Student: The target is a SiaB family protein kinase from Bacteroidota: MEQNNKFNLVEYHFRSQHEVVVSYKGPFDKDAMNMIGNYIRGLISMNPQASKKVFKVFIELAQNIAQYSAEKNIIGEYVGAGVGSLVIVDYPEYYQVVTGNLIDNEDLGPVIDKCELINTLDKEGLRKLKREQLKQNDYERTGADIGLIQLAITSDNPLDIEVKPIDQKCSFFTIRVKINK

The starting binder is: SEEEKEKKLLKELAKFLQFMYDIYKDDVKDETDAHELATDMSFVAKLLGFKVGKEDVEIDVDDENPYDWKVELTVSKLKVYLYPDKMEYKIEN

Predicted starting complex, target first:
């Protein structure tokens, strides 16, 4: 039997060729904010502008996972924060912030369409789109739409999305955000 | 006391929100940027256990004076004010 149902830490450690500076899977709650946010604060002195952008991207992605992940942290009868995965990778010329969470298939089309629209716009177009959507909604933040626009503005790179069907109700939504050093 | 515990939490929140402002401030160009910052601040407050509703983030912009805007975030006794060039806050007794 070639099957191995044990997590192999040695294999995991040596597969990573680049420095993973954060790896987290769990609820995006106060503990996640404190741990990850404080670590990113420590990076600011080393590459201040890029680390500020990493922090902003983390806040936006954490907010999306916490509020809109189809997977929730359940503690007894309490429904807590959304569950997802976050990895921050330190490449030579950029950081990559990658998140993934379960998404309801009914929500998938609109998110894909928004990301595709965002990726057609330059920064001026993105800021115009954001202003128009905020004013149309009387400055109320609804869903993930404004956060996605802000991700593209902050990173100054296209959003890289990947979707993997899981079952009839849900898919796994991955977004990768590249932040130049 | 419960009042003393909340005041300590609000002081800690205010310090973290000031840190967020210091990160964001160079990229706050208009009221929509300030609104996003206040929204991110409200998210952090919610994670720390405070109740923050949509009415607790208010934006004031005048069509005749679009560069003279203000955004206000309220978290319990903590009030945060964002202006074009500064952040102010106070914690009420």
């Amino acid at each position: 039997m070639e099957q191995n149902n044990k997590f192999n830490l040695v294999e995991y450690h040596f597969r990573s060729q680049h420095e993973v500076v954060v790896s987290y899977k769990g609820p995006f709650d106060k503990d996640a904010m404190n741990m990850i946010g404080n670590y990113i604060r420590g990076l600011i002195s080393m590459n201040p502008q890029a680390s500020k952008k990493v922090f902003k991207v983390f806040i936006e992605l954490a907010q999306n996972i916490a509020q809109y992940s189809a997977e929730k942290n359940i503690i007894g009868e309490y429904v807590g924060a959304g569950v997802g995965s976050l990895v921050i990778v330190d490449y030579p010329e950029y950081y990559q912030v990658v998140t993934g969470n379960l998404i309801d298939n009914e929500d998938l089309g609109p998110v894909i369409d928004k990301c595709e629209l965002i990726n057609t716009l330059d920064k001026e177009g993105l800021r115009k789109l954001k202003r128009e959507q905020l004013k149309q909604n009387d400055y109320e933040r609804t869903g993930a739409d404004i956060g996605l626009i802000q991700l593209a503005i902050t990173s100054d790179n296209p959003l890289d999305i990947e979707v993997k069907p899981i079952d009839q109700k849900c898919s796994f939504f991955t977004i990768r955000v590249k932040i130049n050093k | 006391s419960e009042e003393e515990k909340e005041k300590k939490l609000l002081k800690e929140l205010a310090k973290f929100l000031q840190f967020m402002y210091d990160i964001y401030k160079d990229d706050v160009k208009d009221e929509t940027d300030a609104h996003e910052l206040a929204t991110d601040m409200s998210f952090v407050a919610k994670l720390l256990g405070f109740k923050v509703g949509k009415e607790d983030v208010e934006i004031d912009v005048d069509d005749e004076n679009p560069y003279d805007w203000k955004v206000e975030l309220t978290v319990s006794k903590l009030k945060v004010y964002l202006y074009p060039d500064k952040m102010e806050y106070k914690i009420e007794n």

None of these binders has been made or tested, so all structures and binding effects are predictions.

In the computational model, does the binder replacement I23E tighten or loosen the complex?

Tutor: It loosens the modelled complex. Ile23, in the binder's first helix, rests against the target's Ile44, Lys52 and Phe55. Glutamate only grazes Lys52, the binder shifts, and its Phe16 and Phe19 both lose target Phe55. A charge probably suits this largely hydrophobic patch poorly. The starting design remains the incumbent, the best so far.

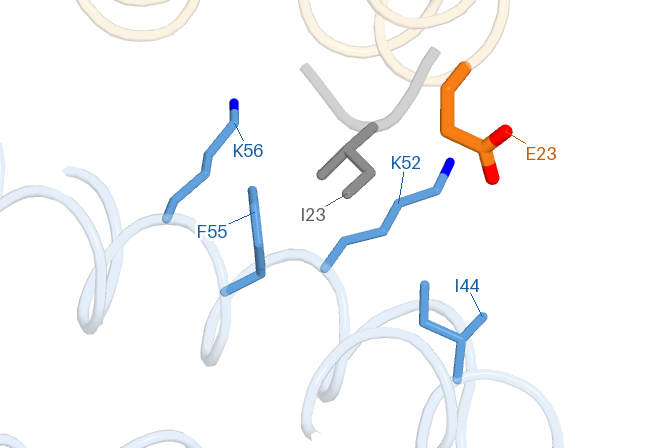
I23E is shown with the old side chain in gray, the new one in orange, and target Ile44, Lys52, Phe55 and Lys56 in blue. Here and below, any dashes link polar atoms that lie close in one sampled model; the text counts only contacts that most of the models share.

Student: Up, down or flat: how does L47Y affect predicted binding?

Tutor: Sharply down. Leu47, in the binder's second helix, lies against the target's Asp29, Lys30 and Met33. With tyrosine, the binder has no reliable placement, so there are no new contacts to interpret. The ring may be too bulky for this spot.

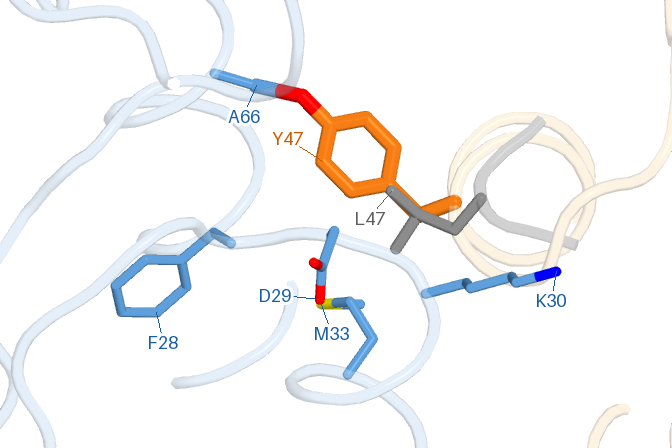
L47Y is shown with target Phe28, Asp29, Lys30, Met33 and Ala66.

Student: Is the D30K variant predicted to bind worse than the incumbent?

Tutor: Yes, far worse. Asp30, in a binder loop, forms salt bridges with the target's Arg127 and Arg131. The lysine variant cannot be positioned with confidence, plausibly because reversing the charge turns attraction to those arginines into repulsion.

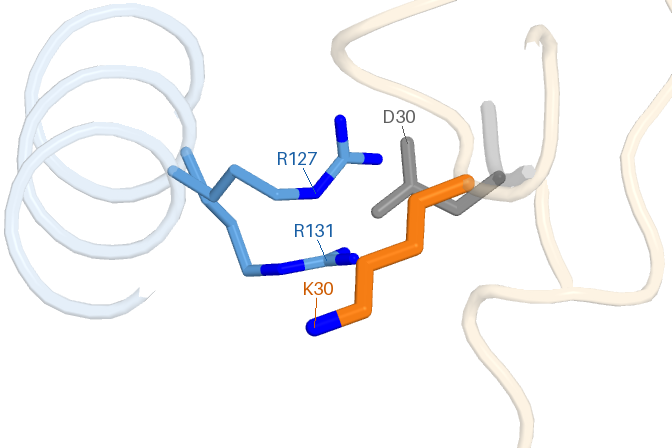
The D30K variant is laid onto the earlier design's pose, beside target Arg127 and Arg131.

Student: Does V44F tighten or loosen the modelled complex?

Tutor: It loosens it. Val44, in the binder's second helix, only just reaches target Ile59. Phenylalanine presses against both that residue and target Met33, so the contacts alone don't explain the decline.

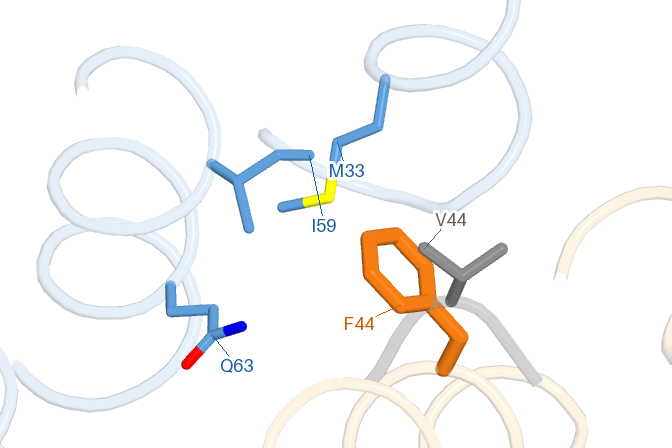
V44F is shown with target Met33, Ile59 and Gln63.

Student: Does computed binding go up, down or stay flat with V44L?

Tutor: Far down. In place of valine's light touch on target Ile59, there is no dependable bound arrangement at all. Both larger residues fare worse, suggesting that room is limited, though size doesn't explain why leucine suffers more than phenylalanine.

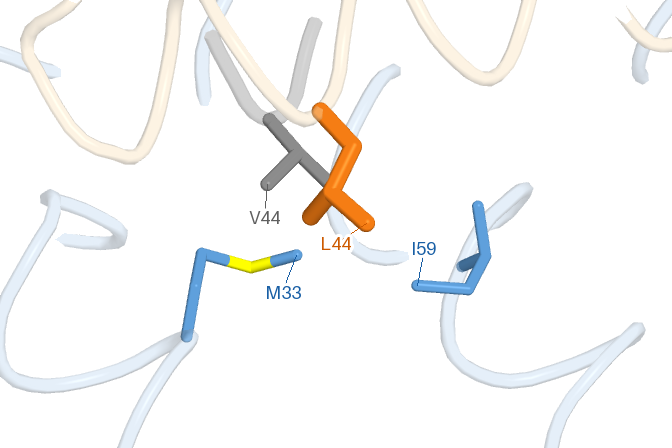
V44L appears beside target Met33 and Ile59.

Student: Is E36N expected to bind worse than the incumbent?

Tutor: No, far better. Glu36, in the binder's second helix, holds its negative charge close to the target's Glu60. Asparagine sits against target Gln150 instead, and binder His35 gains contact with target Leu134. The likely benefit is that a shorter, neutral side chain relieves the repulsion while staying polar. This variant becomes the incumbent.

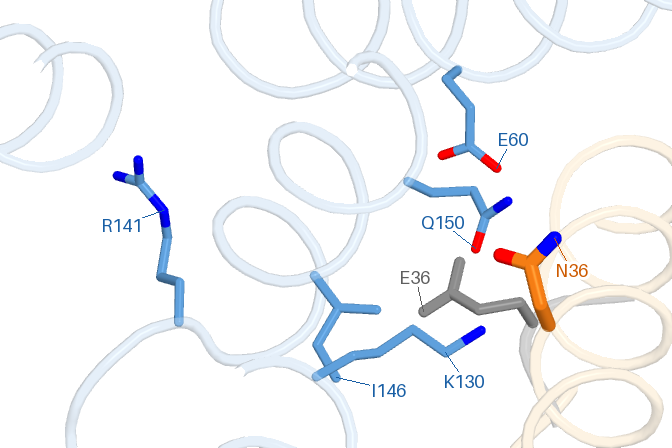
E36N is shown with target Glu60, Lys130, Arg141, Ile146 and Gln150.

Student: In the model, does N36L tighten or loosen that complex?

Tutor: It loosens it greatly. Leucine keeps asparagine's contact with target Gln150 and adds target Ile146, so lost packing is no explanation. Since leucine is also neutral, removing the charge seems insufficient: the position may need a small polar group. The binder keeps Asn36.

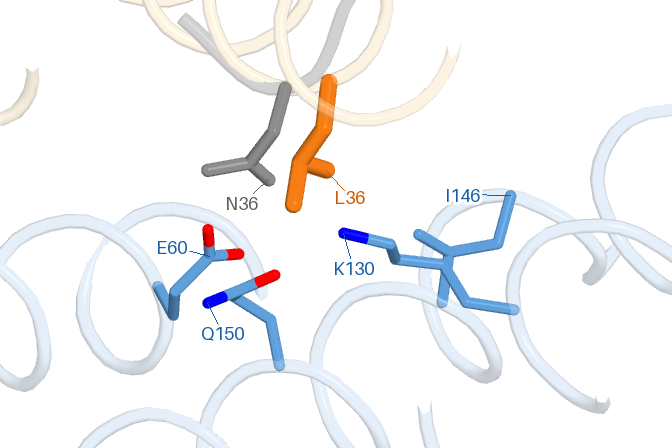
N36L appears among target Glu60, Lys130, Ile146 and Gln150.

Student: Up, down or flat: what is the binding prediction for F43I?

Tutor: Steeply down. Phe43, in the binder's second helix, spreads over the target's Met33, Ala62, Gln63 and Ala66. With isoleucine, no trustworthy complex emerges. A short, branched side chain probably cannot cover the surface that the flat ring does.

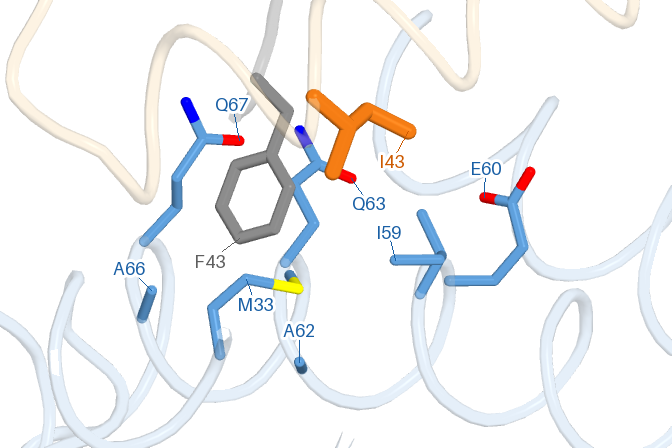
F43I is shown with target residues including Met33, Ala62, Gln63 and Ala66.

Student: Is L47V a worse binder than the incumbent in the predictions?

Tutor: No, it is better. Valine retains leucine's contacts with target Asp29 and Met33 and gives up target Lys30, while binder Val44 now reaches Met33 too. Together with the tyrosine result, this suggests that a compact side chain lets the helix settle more comfortably. L47V joins E36N in the incumbent.

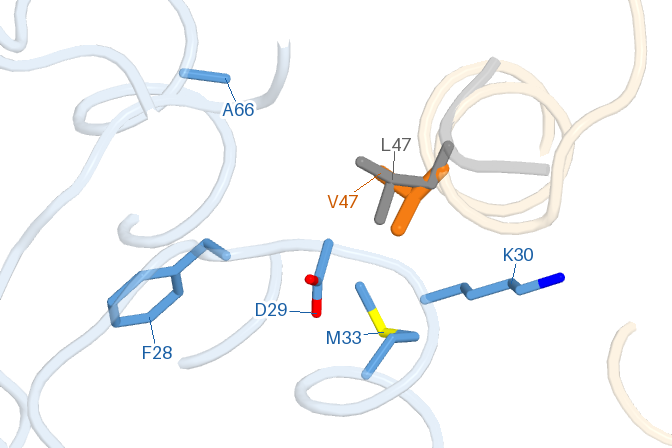
L47V appears with target Phe28, Asp29, Lys30, Met33 and Ala66.

Student: With Val47 now in the binder, does F43I tighten or loosen the computed complex?

Tutor: It again loosens it greatly. This time the contacts can be read, and of the ring's partners isoleucine keeps only target Gln63. Its neighbors pick up contacts, including binder Val47 with target Ala66. Farther off, however, binder Phe16 loses target Phe55, binder Phe19 loses target Ile44, and the salt bridge from binder Asp30 to target Arg127 breaks. The ring seems to help seat the whole binder.

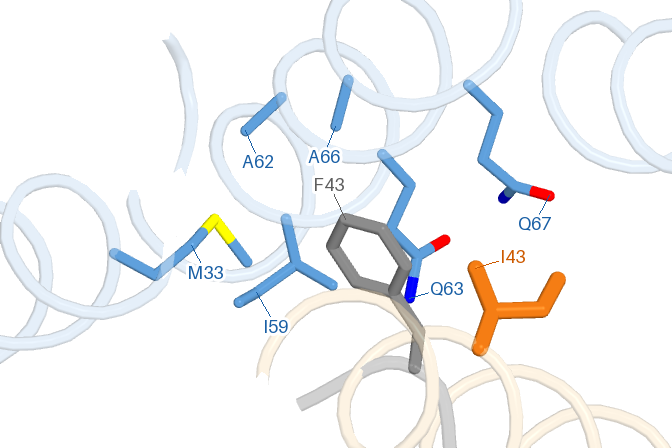
F43I is shown near target Met33, Ile59, Ala62, Gln63, Ala66 and Gln67.

Student: Does F43T send predicted binding up, down or leave it flat?

Tutor: Far down. Threonine likewise holds on to target Gln63 alone. Target Ile59 gains binder Phe16 but loses binder Asp40, and the bridge to target Arg127 goes again. With both a polar and a hydrophobic replacement faring badly, the ring's size and shape are probably what count.

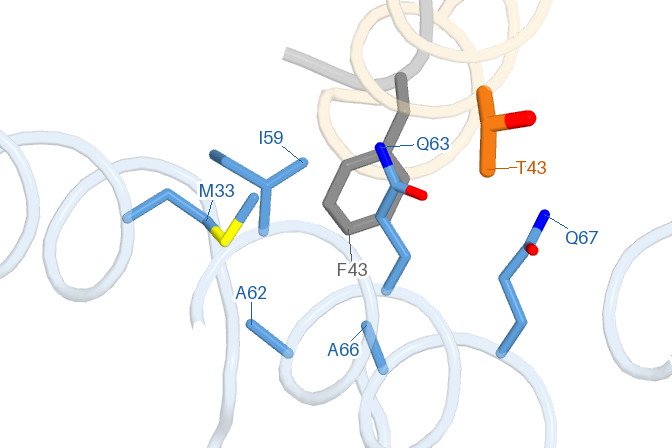
F43T appears with target residues including Met33, Ala62, Gln63 and Ala66.

Student: Is the D40P variant computed to bind worse than the incumbent?

Tutor: Yes, much worse. Asp40, in the binder's second helix, leans on target Ile59 and hydrogen-bonds to target Gln63, despite sitting near the like charge of target Glu60. Proline merely brushes Ile59 and Gln63, and binder Asn36 trades target Gln150 for a hydrogen bond to target Lys130. Proline cannot replace aspartate's side-chain hydrogen bond and, lacking a backbone NH, may also distort the helix.

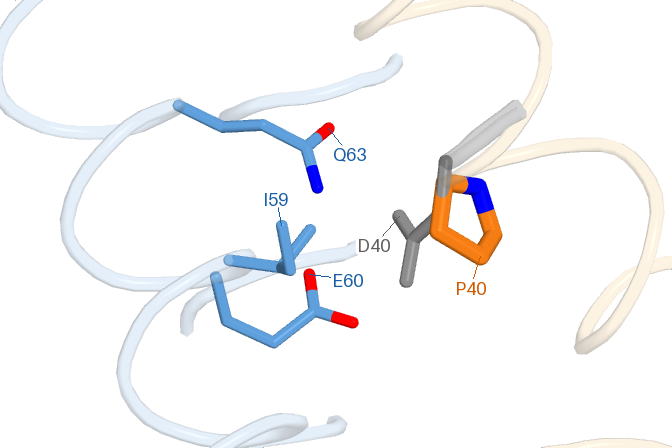
D40P is shown beside target Ile59, Glu60 and Gln63.

Student: Is Y24Q predicted to tighten or loosen the complex?

Tutor: To loosen it, by a wide margin. Tyr24, in the binder's first helix, lies against the target's Phe55 and Lys56. Glutamine keeps only Lys56, and the hydrogen bond from binder Asp40 to target Gln63 also disappears. A flexible amide is presumably a poor substitute for an aromatic ring next to Phe55.

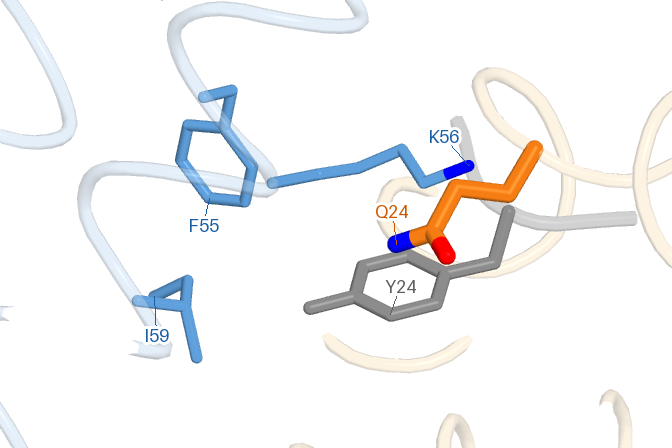
Y24Q appears with target Phe55, Lys56 and Ile59.

Student: Up, down or flat: how does I23L affect modelled binding?

Tutor: Sharply down. In the incumbent, Ile23 contacts the target's Ile44, Lys52, Phe55 and Lys56. Leucine loses Ile44 and Lys56, and binder Val47 comes away from target Asp29. Leucine has the same size as isoleucine but branches farther from the backbone, so this position appears to need a particular shape as well as hydrophobicity.

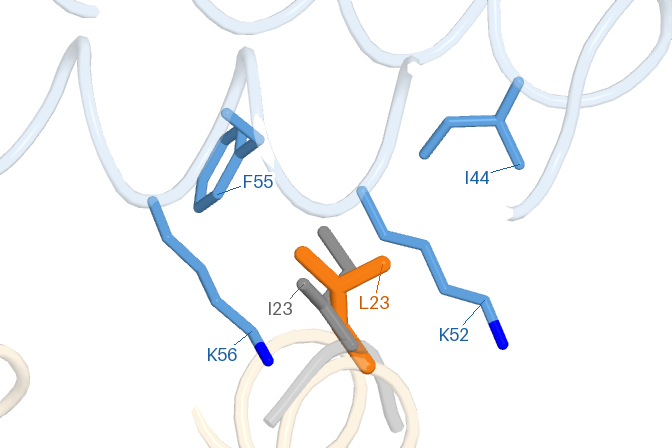
I23L is shown with target Ile44, Lys52, Phe55 and Lys56.

Student: Is D22V expected to bind worse than the incumbent?

Tutor: No, it is about equivalent. At this position in the binder's first helix, aspartate and valine each only skim target Lys52, which may be why the chemistry matters little. Binder Val44 loses target Met33 at no evident cost. The replacement is not carried forward.

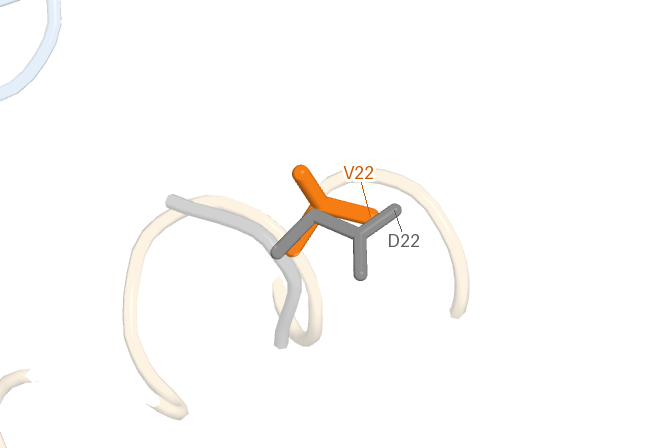
D22V is shown with no target residue close enough to be drawn.

Student: In the model, does D40Q tighten or loosen the complex?

Tutor: It loosens it greatly. Glutamine removes the like charge beside target Glu60 and hydrogen-bonds to both that residue and target Gln63, but no longer rests on target Ile59. The binder's Phe16, Asp30 and Phe43 also lose the target's Phe55, Arg127 and Ala62, respectively. Accommodating the longer side chain may push the rest of the interface out of place.

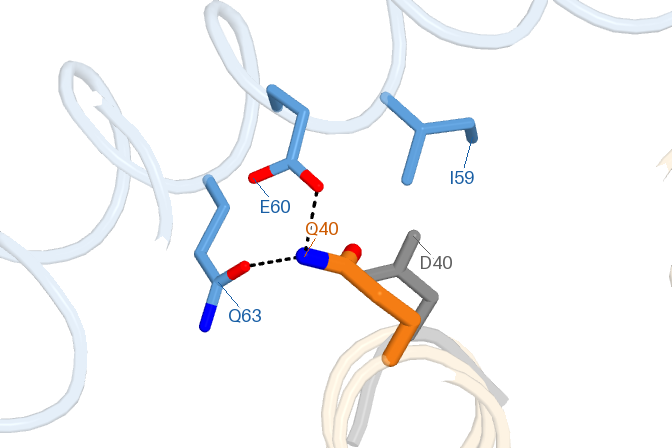
D40Q appears beside target Ile59, Glu60 and Gln63.

Student: Is predicted binding up, down or flat with L48F?

Tutor: Up. At this position in the binder's second helix, leucine and phenylalanine both contact target Lys30, and the differences lie elsewhere. Binder Leu9 now meets that lysine, binder Glu12 forms a salt bridge with it, and binder Phe16 reaches target Asn34, while the binder's Val44 and Val47 lose target Met33. The larger ring may adjust the fit so that the first helix engages more fully. This variant becomes the incumbent.

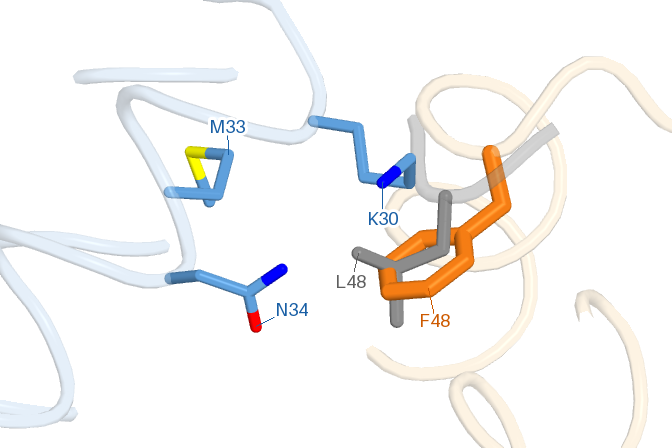
L48F is shown with target Lys30, Met33 and Asn34.

Student: Which design comes out best overall?

Tutor: It is E36N+L47V+L48F, predicted to bind far better than the start, with a confidently modelled interface. Its sequence is: SEEEKEKKLLKELAKFLQFMYDIYKDDVKDETDAHNLATDMSFVAKVFGFKVGKEDVEIDVDDENPYDWKVELTVSKLKVYLYPDKMEYKIEN

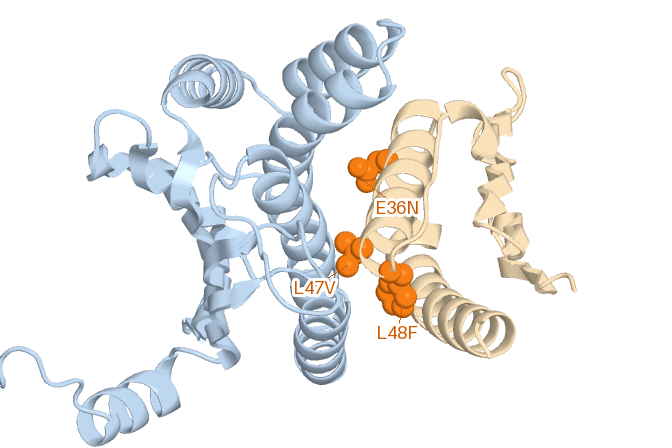
The whole final complex has the target in pale blue and the binder in pale orange, with side chains that differ from the start as orange spheres.

Student: What does this target want from a binder?

Tutor: On the binder's first helix, the predictions favor a hydrophobic cluster of Phe16, Phe19, Met20, Ile23 and Tyr24 around target Phe55. The variants support isoleucine's shape at 23 and an aromatic ring at 24, while the case for the others rests on contacts alone. In the loop, an acidic residue at 30 suits target Arg127.

On the binder's second helix, they favor a small neutral amide at 36 near target Glu60 and Gln150, a short aspartate at 40 bonding to target Gln63, and phenylalanine at 43 across target Ala62, Gln63 and Ala66. Compact valines do best at 44 and 47, with phenylalanine at 48 against target Lys30.

The predictions disfavor a negative charge at binder position 23 or 36, a positive charge at 30, leucine at 23 or 36, proline or glutamine at 40, removing the ring at 24 or 43, and extra bulk at 44 or 47. An added local contact is not enough by itself: they favor side chains that fit their own spot while leaving the rest of the binder well seated.